The target is a DUF7352 domain-containing protein from Actinomycetes.

Target sequence: MTRAIHRYEVPVDDCWHAVDLTGEIVHVDSRSMHTVEIWAIHGPGEPTRRGFRVYGTGHPIPDDAIHVGTAIPPGGQLVWHLLELPETT

Starting antibody Fv, numbered sequentially along each chain: VH: EVQLVQSGAEVKKPGSSVKVSCKASGGNFKDYAFSWVRQAPGQGLEWMGGILPNYDLANYAQKFQGRVTITADESTSTAYMELSSLRSEDTAVYYCARRRFGDDKNRTQSWGQGTLVTVSS VL: NFMLTQPHSVSESPGKTVTISCTRSSGGKISKTVYWYQQRPGSAPTTVIYRYNKRPSGVPDRFSGSIDSSSNSASLTISGLKTEDEADYYCQSSLLFGLLVVFGGGTKLTVL

This is the structural model for those sequences.
């Protein structure tokens, strides 16, 4: 019954990062140049491990990556795109 | 296949400037980040700054802010670093390095051969 | 701004194993985008580890890397030491696709 919107972070480091989520992502933004932030509905149930990676405009992306959101950090000179993709090993 | 060739050694007087070039071969120039790193005699590696040519956007280490300018020329596939107001402690080997974005499968960072800059009166 | 701290020197005998640490100071979590470079006297650095644990083509499998989140550090491990491994080793953290780069102070490896 109790649900809340929780915040998660994805560093801008050209790496894949796991985030355990129970609900829908509702917003993506960036209040600093080196981090992209995810807001998602958090509720009861088993979390699903999902993976994200930040890309800049014009950077090549994997064919199987899915766009989640785009953020413009402070200063406005850079644009970060958050993509969801499977972990590759 | 990917090579970075830097300009030759230079001898400079205090108070002058130096501009070092780094010509890249192989790959699409705008797919890479370029860094400039120096090493004074007997010292470690020191990052000076870098550039993302795709955005024409450079960033500098705080120590060098105001003295260093990093640029890129896509038409010649060449990155440049200019250091002004030279002092004797700027005597070092200056390296460029290049890294491709999003490449998880292989080494993407390569180094130029280095450029010795000597600052003496 | 943060620092990466490495031991100044390490030494070990041929055939043994050495581990070189790289610890990020306060102000954030160590990035998985950690590179390790080997530099022999008079030469440019070369990459021996990228993305904390991956080896470039041509680097022997006795070189390995890891991250330990609890100590906020990365490590380079060299097993089966050979005299040719005697060199300076640097860790490097890279953020913002290379617009923010930090080097460790370097570690001199002596193989006795």
């Amino acid at each position: 019954m109790t649900r809340a919107i929780h915040r998660y972070e994805v560093p801008v480091d050209d790496c894949w990062h796991a985030v355990d989520l129970t609900g829908e992502i509702v917003h993506v933004d960036s209040r600093s140049m080196h981090t992209v932030e995810i807001w998602a509905i958090h509720g009861p149930g088993e979390p699903t491990r999902r993976g994200f990676r930040v890309y800049g405009t014009g950077h090549p992306i994997p064919d199987d990556a899915i766009h989640v959101g785009t953020a413009i950090p402070p200063g406005g000179q850079l644009v970060w795109h958050l993509l969801e993709l499977p972990e590759t090993t | 296949e990917v090579q970075l060739v830097q300009s030759g050694a230079e001898v400079k007087k205090p108070g002058s400037s130096v501009k070092v070039s780094c010509k890249a071969s192989g790959g699409n120039f705008k797919d890479y980040a370029f860094s400039w790193v120096r090493q004074a005699p007997g010292q470690g590696l020191e990052w000076m700054g870098g550039i993302l040519p795709n955005y024409d956007l450079a960033n500098y280490a705080q120590k060098f802010q105001g003295r260093v300018t990093i640029t890129a020329d896509e038409s010649t596939s060449t990155a440049y670093m200019e250091l002004s107001s030279l002092r004797s402690e700027d005597t070092a080997v200056y390296y460029c390095a290049r890294r491709r974005f999003g490449d998880d499968k292989n080494r993407t960072q390569s180094w130029g051969q280095g450029t010795l800059v000597t600052v003496s009166s | 701004n943060f620092m990466l701290t490495q031991p100044h020197s390490v030494s070990e005998s041929p055939g043994k194993t050495v581990t070189i640490s790289c610890t990020r100071s306060s102000g954030g979590k160590i990035s998985k985008t950690v590179y390790w470079y080997q530099q022999r006297p008079g030469s440019a650095p070369t990459t021996v580890i990228y993305r904390y644990n991956k080896r470039p083509s041509g680097v022997p499998d006795r070189f390995s890397g890891s991250i330990d989140s609890s100590s906020n550090s990365a490590s380079l491990t060299i097993s089966g030491l050979k005299t040719e491994d005697e060199a300076d080793y640097y860790c490097q953290s890279s953020l913002l696709f290379g617009l923010l780069v930090v080097f460790g102070g370097g570690t001199k490896l002596t193989v006795l």

All structures and binding outcomes described here were computed rather than measured.

The first design carried light K32T, in CDR-L1, and by the model's reckoning it was a weaker binder than its parent, the starting antibody. The lysine had rested against target C15. Threonine is shorter and branches close to the backbone, so it may have lacked the reach for that contact, although the variant could not be placed reliably on the target.

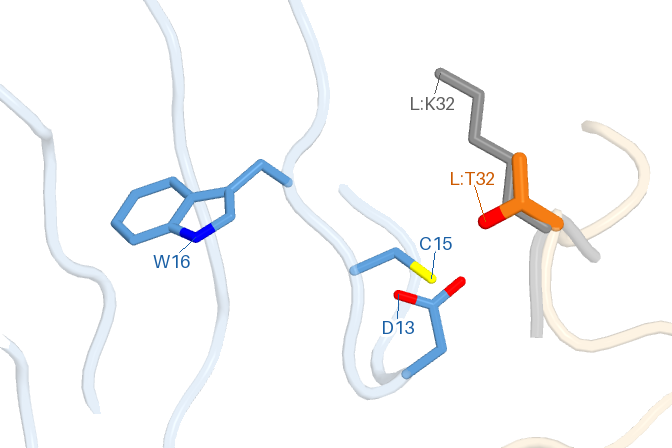
Light K32T beside target D13, C15 and W16, with the old side chain in gray, the new one in orange and target residues in blue. Only one of the repeated predictions is pictured each time, with dashes for its possible hydrogen bonds; some don't hold up in repeat predictions, and the text doesn't count them.

For light R51Y, in CDR-L2, the prediction was poorer binding. The arginine had formed a salt bridge with target D14, hydrogen-bonded to its backbone and lain against target C15, despite the nearby positive charge of target R53. The tyrosine's position was uncertain, but a neutral ring cannot supply a salt bridge, which probably contributed to the decline.

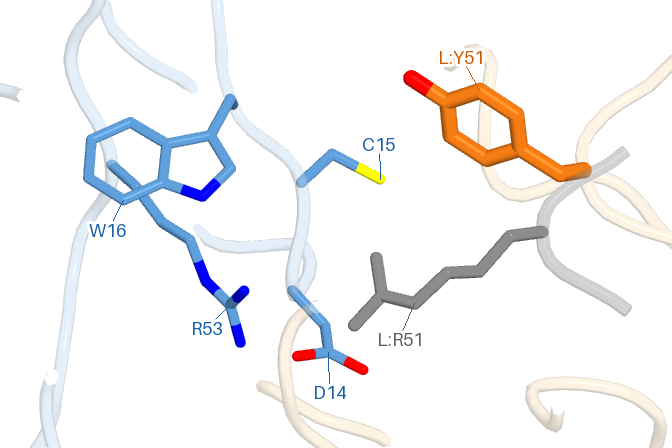
Light R51Y with target D14, C15, W16 and R53.

With light T33R in CDR-L1, the modelled antibody fell far short of the parent. The threonine had made a hydrogen bond to the backbone of target D13. No dependable structure emerged for the variant. Although arginine might seem a natural partner for this acidic loop, the result suggested that the position had too little room for so long a side chain.

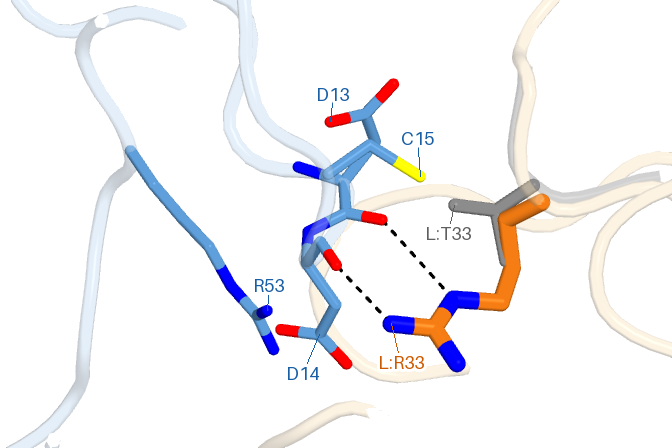
Light T33R alongside target D13, D14, C15 and R53.

Light K32H was computed to be a weaker binder than the parent. Histidine replaced the flexible chain that had lain on target C15 with a shorter, mostly uncharged ring, whose contacts could not be established. Taken with the threonine result, this pointed to a preference for lysine's length, its charge or both.

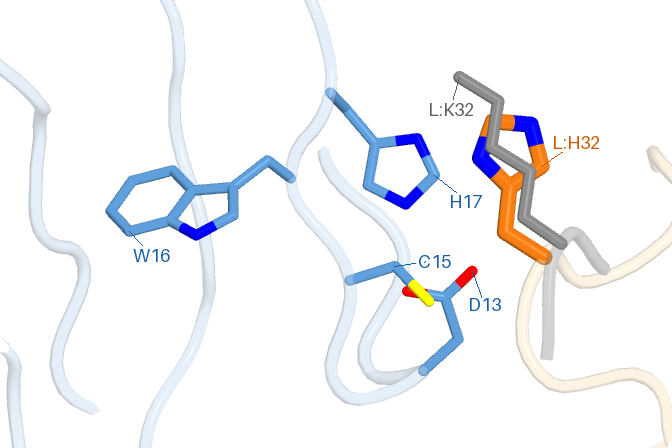
Light K32H near target D13, C15, W16 and H17.

The forecast for heavy G102K, in CDR-H3, was much poorer binding. The glycine had used its backbone to hydrogen-bond with target D14. Having no side chain, glycine permits close approaches and turns that other residues resist. Lysine may have crowded the site or reshaped the loop, but the modelled complex was too uncertain to show either effect.

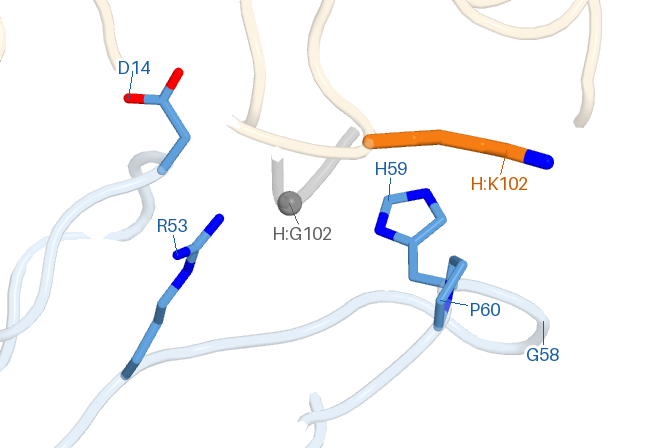
Heavy G102K with target D14, R53, H59 and P60.

With heavy G102N instead, the design appeared in the model to underperform the parent. Whether the backbone bond to target D14 survived was unclear, since no reliable arrangement was found. The smaller, neutral asparagine cost less than lysine had, consistent with a confined site best suited to glycine.

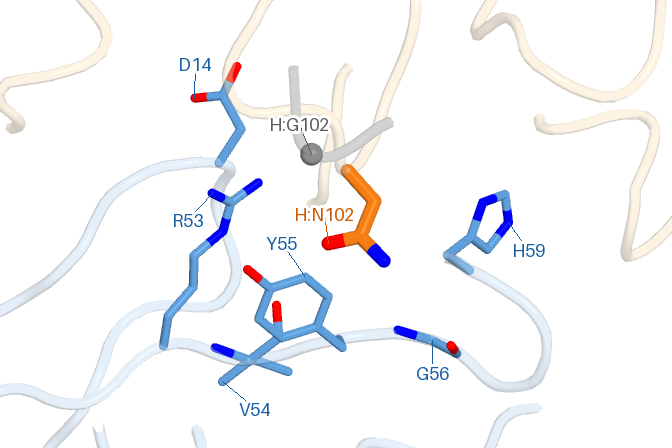
Heavy G102N among target D14, R53, Y55 and H59.

The model rated heavy N54K, in CDR-H2, a weaker binder than the parent. The asparagine had hydrogen-bonded to the backbone of target T57, whereas the lysine could not be located with confidence. One plausible reading was that a long, charged side chain fitted poorly against this loop, which offered no acidic partner in its immediate sequence.

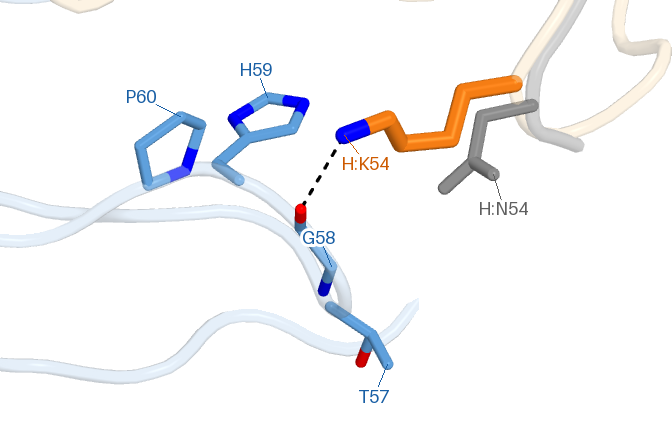
Heavy N54K beside target T57, G58, H59 and P60.

For heavy D104Y, in CDR-H3, the calculation indicated poorer binding. The aspartate had paired with target R53 in a salt bridge. The variant's binding geometry remained unresolved, but tyrosine removed the negative charge and added bulk, either of which could have accounted for the loss.

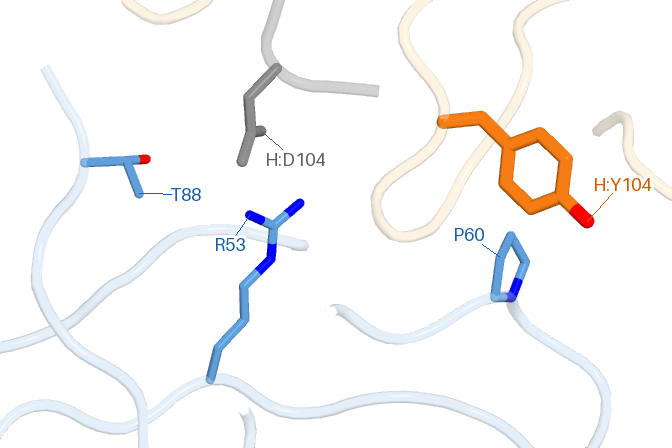
Heavy D104Y, laid onto the parent's pose, with target R53, P60 and T88.

Carrying heavy Y55F in CDR-H2, the antibody trailed the parent in predicted binding. The tyrosine had nestled against target T57 and L78 while hydrogen-bonding to the T57 backbone. Phenylalanine keeps the ring and lacks only the hydroxyl, so the comparison implicated that polar group, even without a trustworthy structure of the variant.

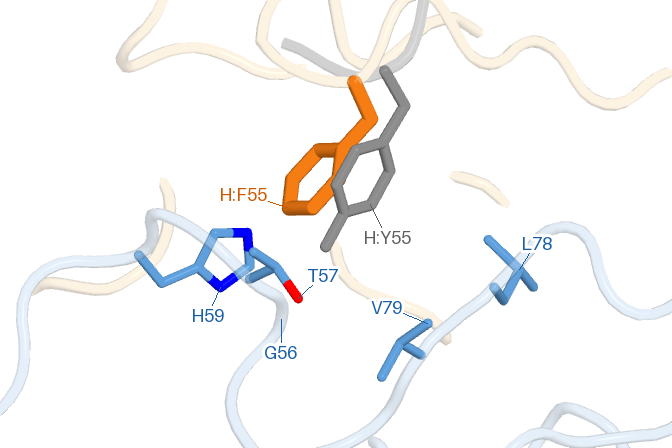
Heavy Y55F near target G56, T57, H59 and L78.

By the model's estimate, light L95I, in CDR-L3, made a weaker binder than the parent. The leucine had leaned on target D13, and the isoleucine's contacts were undetermined. Because these residues are isomers with similar hydrophobicity, shape was the likely issue: a branch nearer the backbone can disturb both packing and loop conformation.

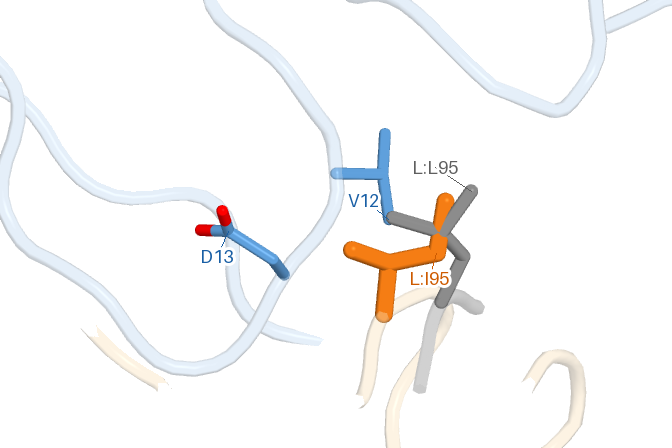
Light L95I with target V12 and D13.

The computed verdict on light F97H, also in CDR-L3, was poorer binding. The phenylalanine had sat among target V12, D14, Y55, H59 and W80, a setting rich in aromatic surface. The variant gave no convincing complex. Histidine's smaller, more polar ring would presumably have filled this space less well and been harder to strip of water.

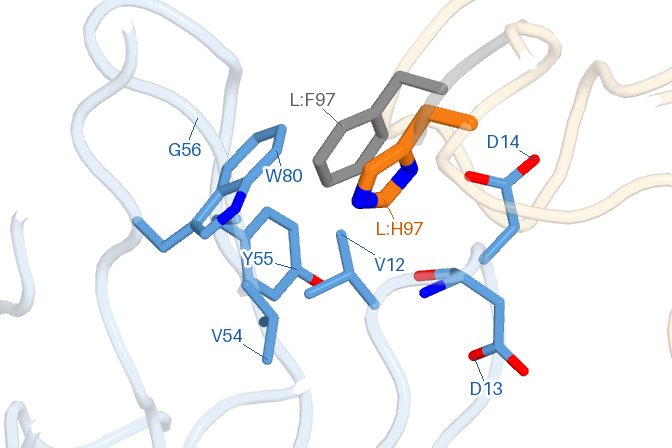
Light F97H among target V12, D14, Y55 and W80.

With light F97Y in place, predicted binding again fell below the parent's. Tyrosine preserved the ring that had met target V12, Y55 and W80 but added a hydroxyl, which needs both room and a partner. Its placement was uncertain, yet the histidine and tyrosine swaps together suggested that the site preferred a wholly nonpolar ring.

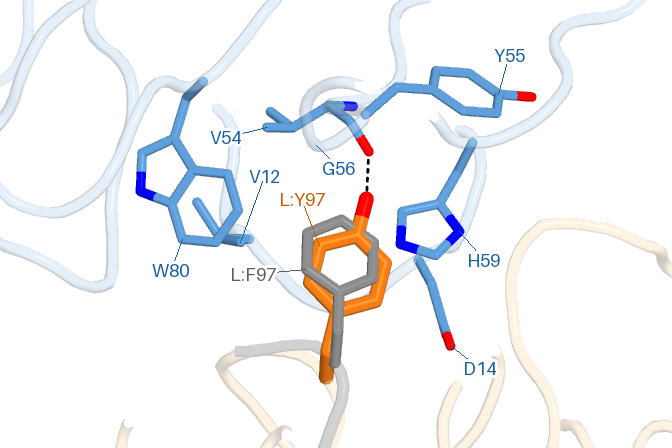
Light F97Y with target V12, D14, Y55, H59 and W80.

Light S31K, in CDR-L1, was judged by the model to be a weaker binder than the parent. The serine had hydrogen-bonded to target D13. Lysine offered a complementary charge, but no secure structure showed it being used. A short hydroxyl group may simply have matched the distance better. The starting antibody remained the parent.

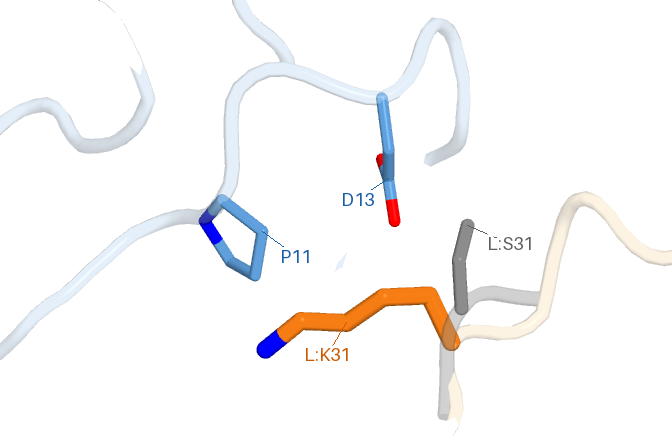
Light S31K beside target P11 and D13.

For light L96A, in CDR-L3, the prediction was much stronger binding. The leucine had touched target V12, M33 and H34 and made a main-chain hydrogen bond with the V12 backbone. Alanine kept that bond and the M33 contact while giving up the other packing. Elsewhere, heavy L57 met target Q77, heavy N59 met target M33, and the backbone of light K32 bonded to target D13. Trimming the side chain may therefore have let both chains settle more favorably. This design became the parent.

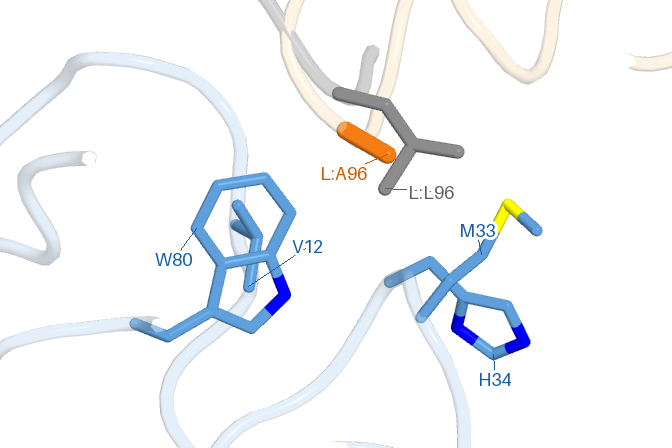
Light L96A with target V12, M33, H34 and W80.

With light T33S added, the modelled antibody appeared to outbind its new parent. Threonine had both touched target D13 and hydrogen-bonded to its backbone, and serine retained only the packing. Heavy R107 also came near the like-charged target R53. These contacts did not explain the gain, though a preference for small residues would fit both this swap and the earlier arginine. The design, now carrying light T33S+L96A, became the parent.

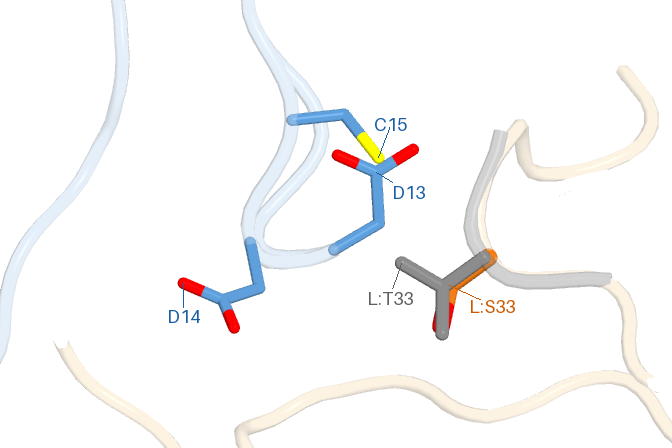
Light T33S alongside target D13, D14 and C15.

By the model's reckoning, heavy N54I gave a stronger binder than the parent. In this background the asparagine only grazed target T57, whereas isoleucine lay against target G58. A glycine leaves its backbone accessible, and a compact nonpolar side chain plausibly covered that surface better than polar asparagine or charged lysine. The swap was carried forward.

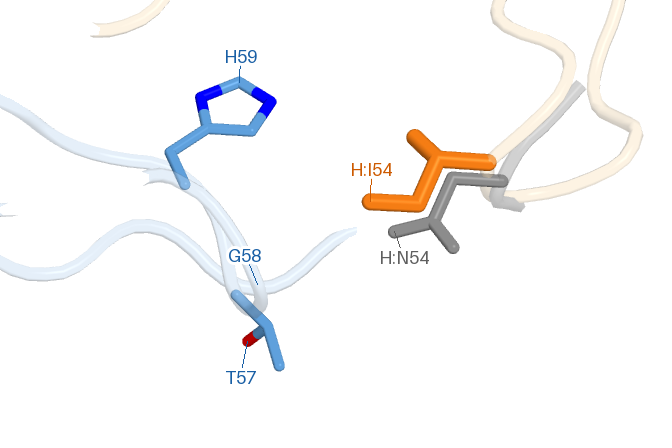
Heavy N54I near target T57, G58 and H59.

For light R51W, the calculation pointed to far poorer binding than the parent's. Tryptophan spread across target D13, D14 and C15 but lost arginine's salt bridge and backbone hydrogen bond to D14. Heavy N59 gained contact with target M33, and light S31 with target D13. However, heavy I54 left target G58, heavy D104 lost its salt bridge to target R53, and light K32 lost its backbone bond to target D13. As with tyrosine, an aromatic ring seemed a poor substitute for the charge pair, and the swap was dropped.

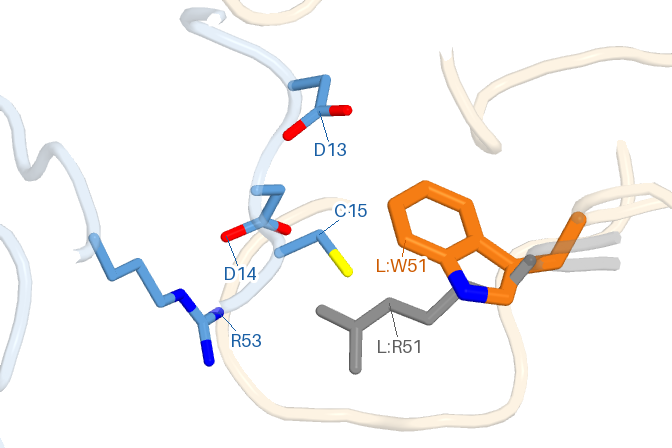
Light R51W with target D13, D14, C15 and R53.

The best design combined heavy N54I with light T33S+L96A. It was predicted to bind far better than the starting antibody, and its interface was modelled with confidence.

Final sequence: VH: EVQLVQSGAEVKKPGSSVKVSCKASGGNFKDYAFSWVRQAPGQGLEWMGGILPIYDLANYAQKFQGRVTITADESTSTAYMELSSLRSEDTAVYYCARRRFGDDKNRTQSWGQGTLVTVSS VL: NFMLTQPHSVSESPGKTVTISCTRSSGGKISKSVYWYQQRPGSAPTTVIYRYNKRPSGVPDRFSGSIDSSSNSASLTISGLKTEDEADYYCQSSLAFGLLVVFGGGTKLTVL

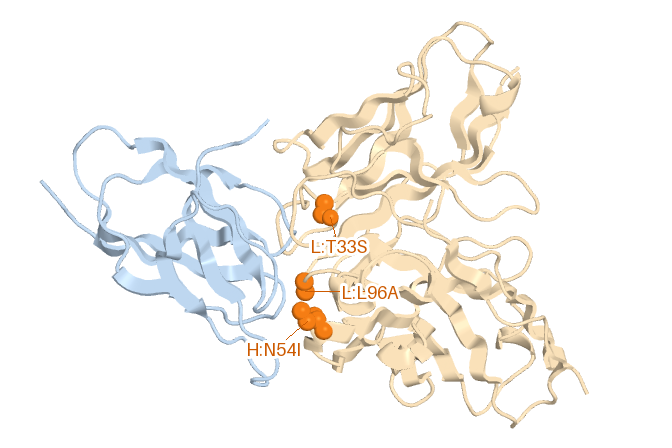
The whole final complex, with the target in pale blue, the antibody in pale orange and the side chains that differ from the start as orange spheres.

Overall, the predictions favored a close, polar fit around the target loop from V12 to C15. This involved arginine at light 51 to pair with target D14, serine at light 31 to bond with target D13, lysine at light 32 to lie along target C15, and leucine at light 95. Small residues were preferred at light 33 and especially light 96, where alanine kept the backbone bond to target V12. Phenylalanine at light 97 suited the site lined by target Y55, H59 and W80.

On the heavy chain, they favored nonpolar isoleucine at 54 against target G58, tyrosine at 55 with its hydroxyl available to the target T57 backbone, glycine at 102, and aspartate at 104 opposite target R53. They disfavored long, positively charged side chains at light 31 and 33 or heavy 54 and 102, aromatic rings in place of the charged residues at light 51 and heavy 104, and added polarity at light 97.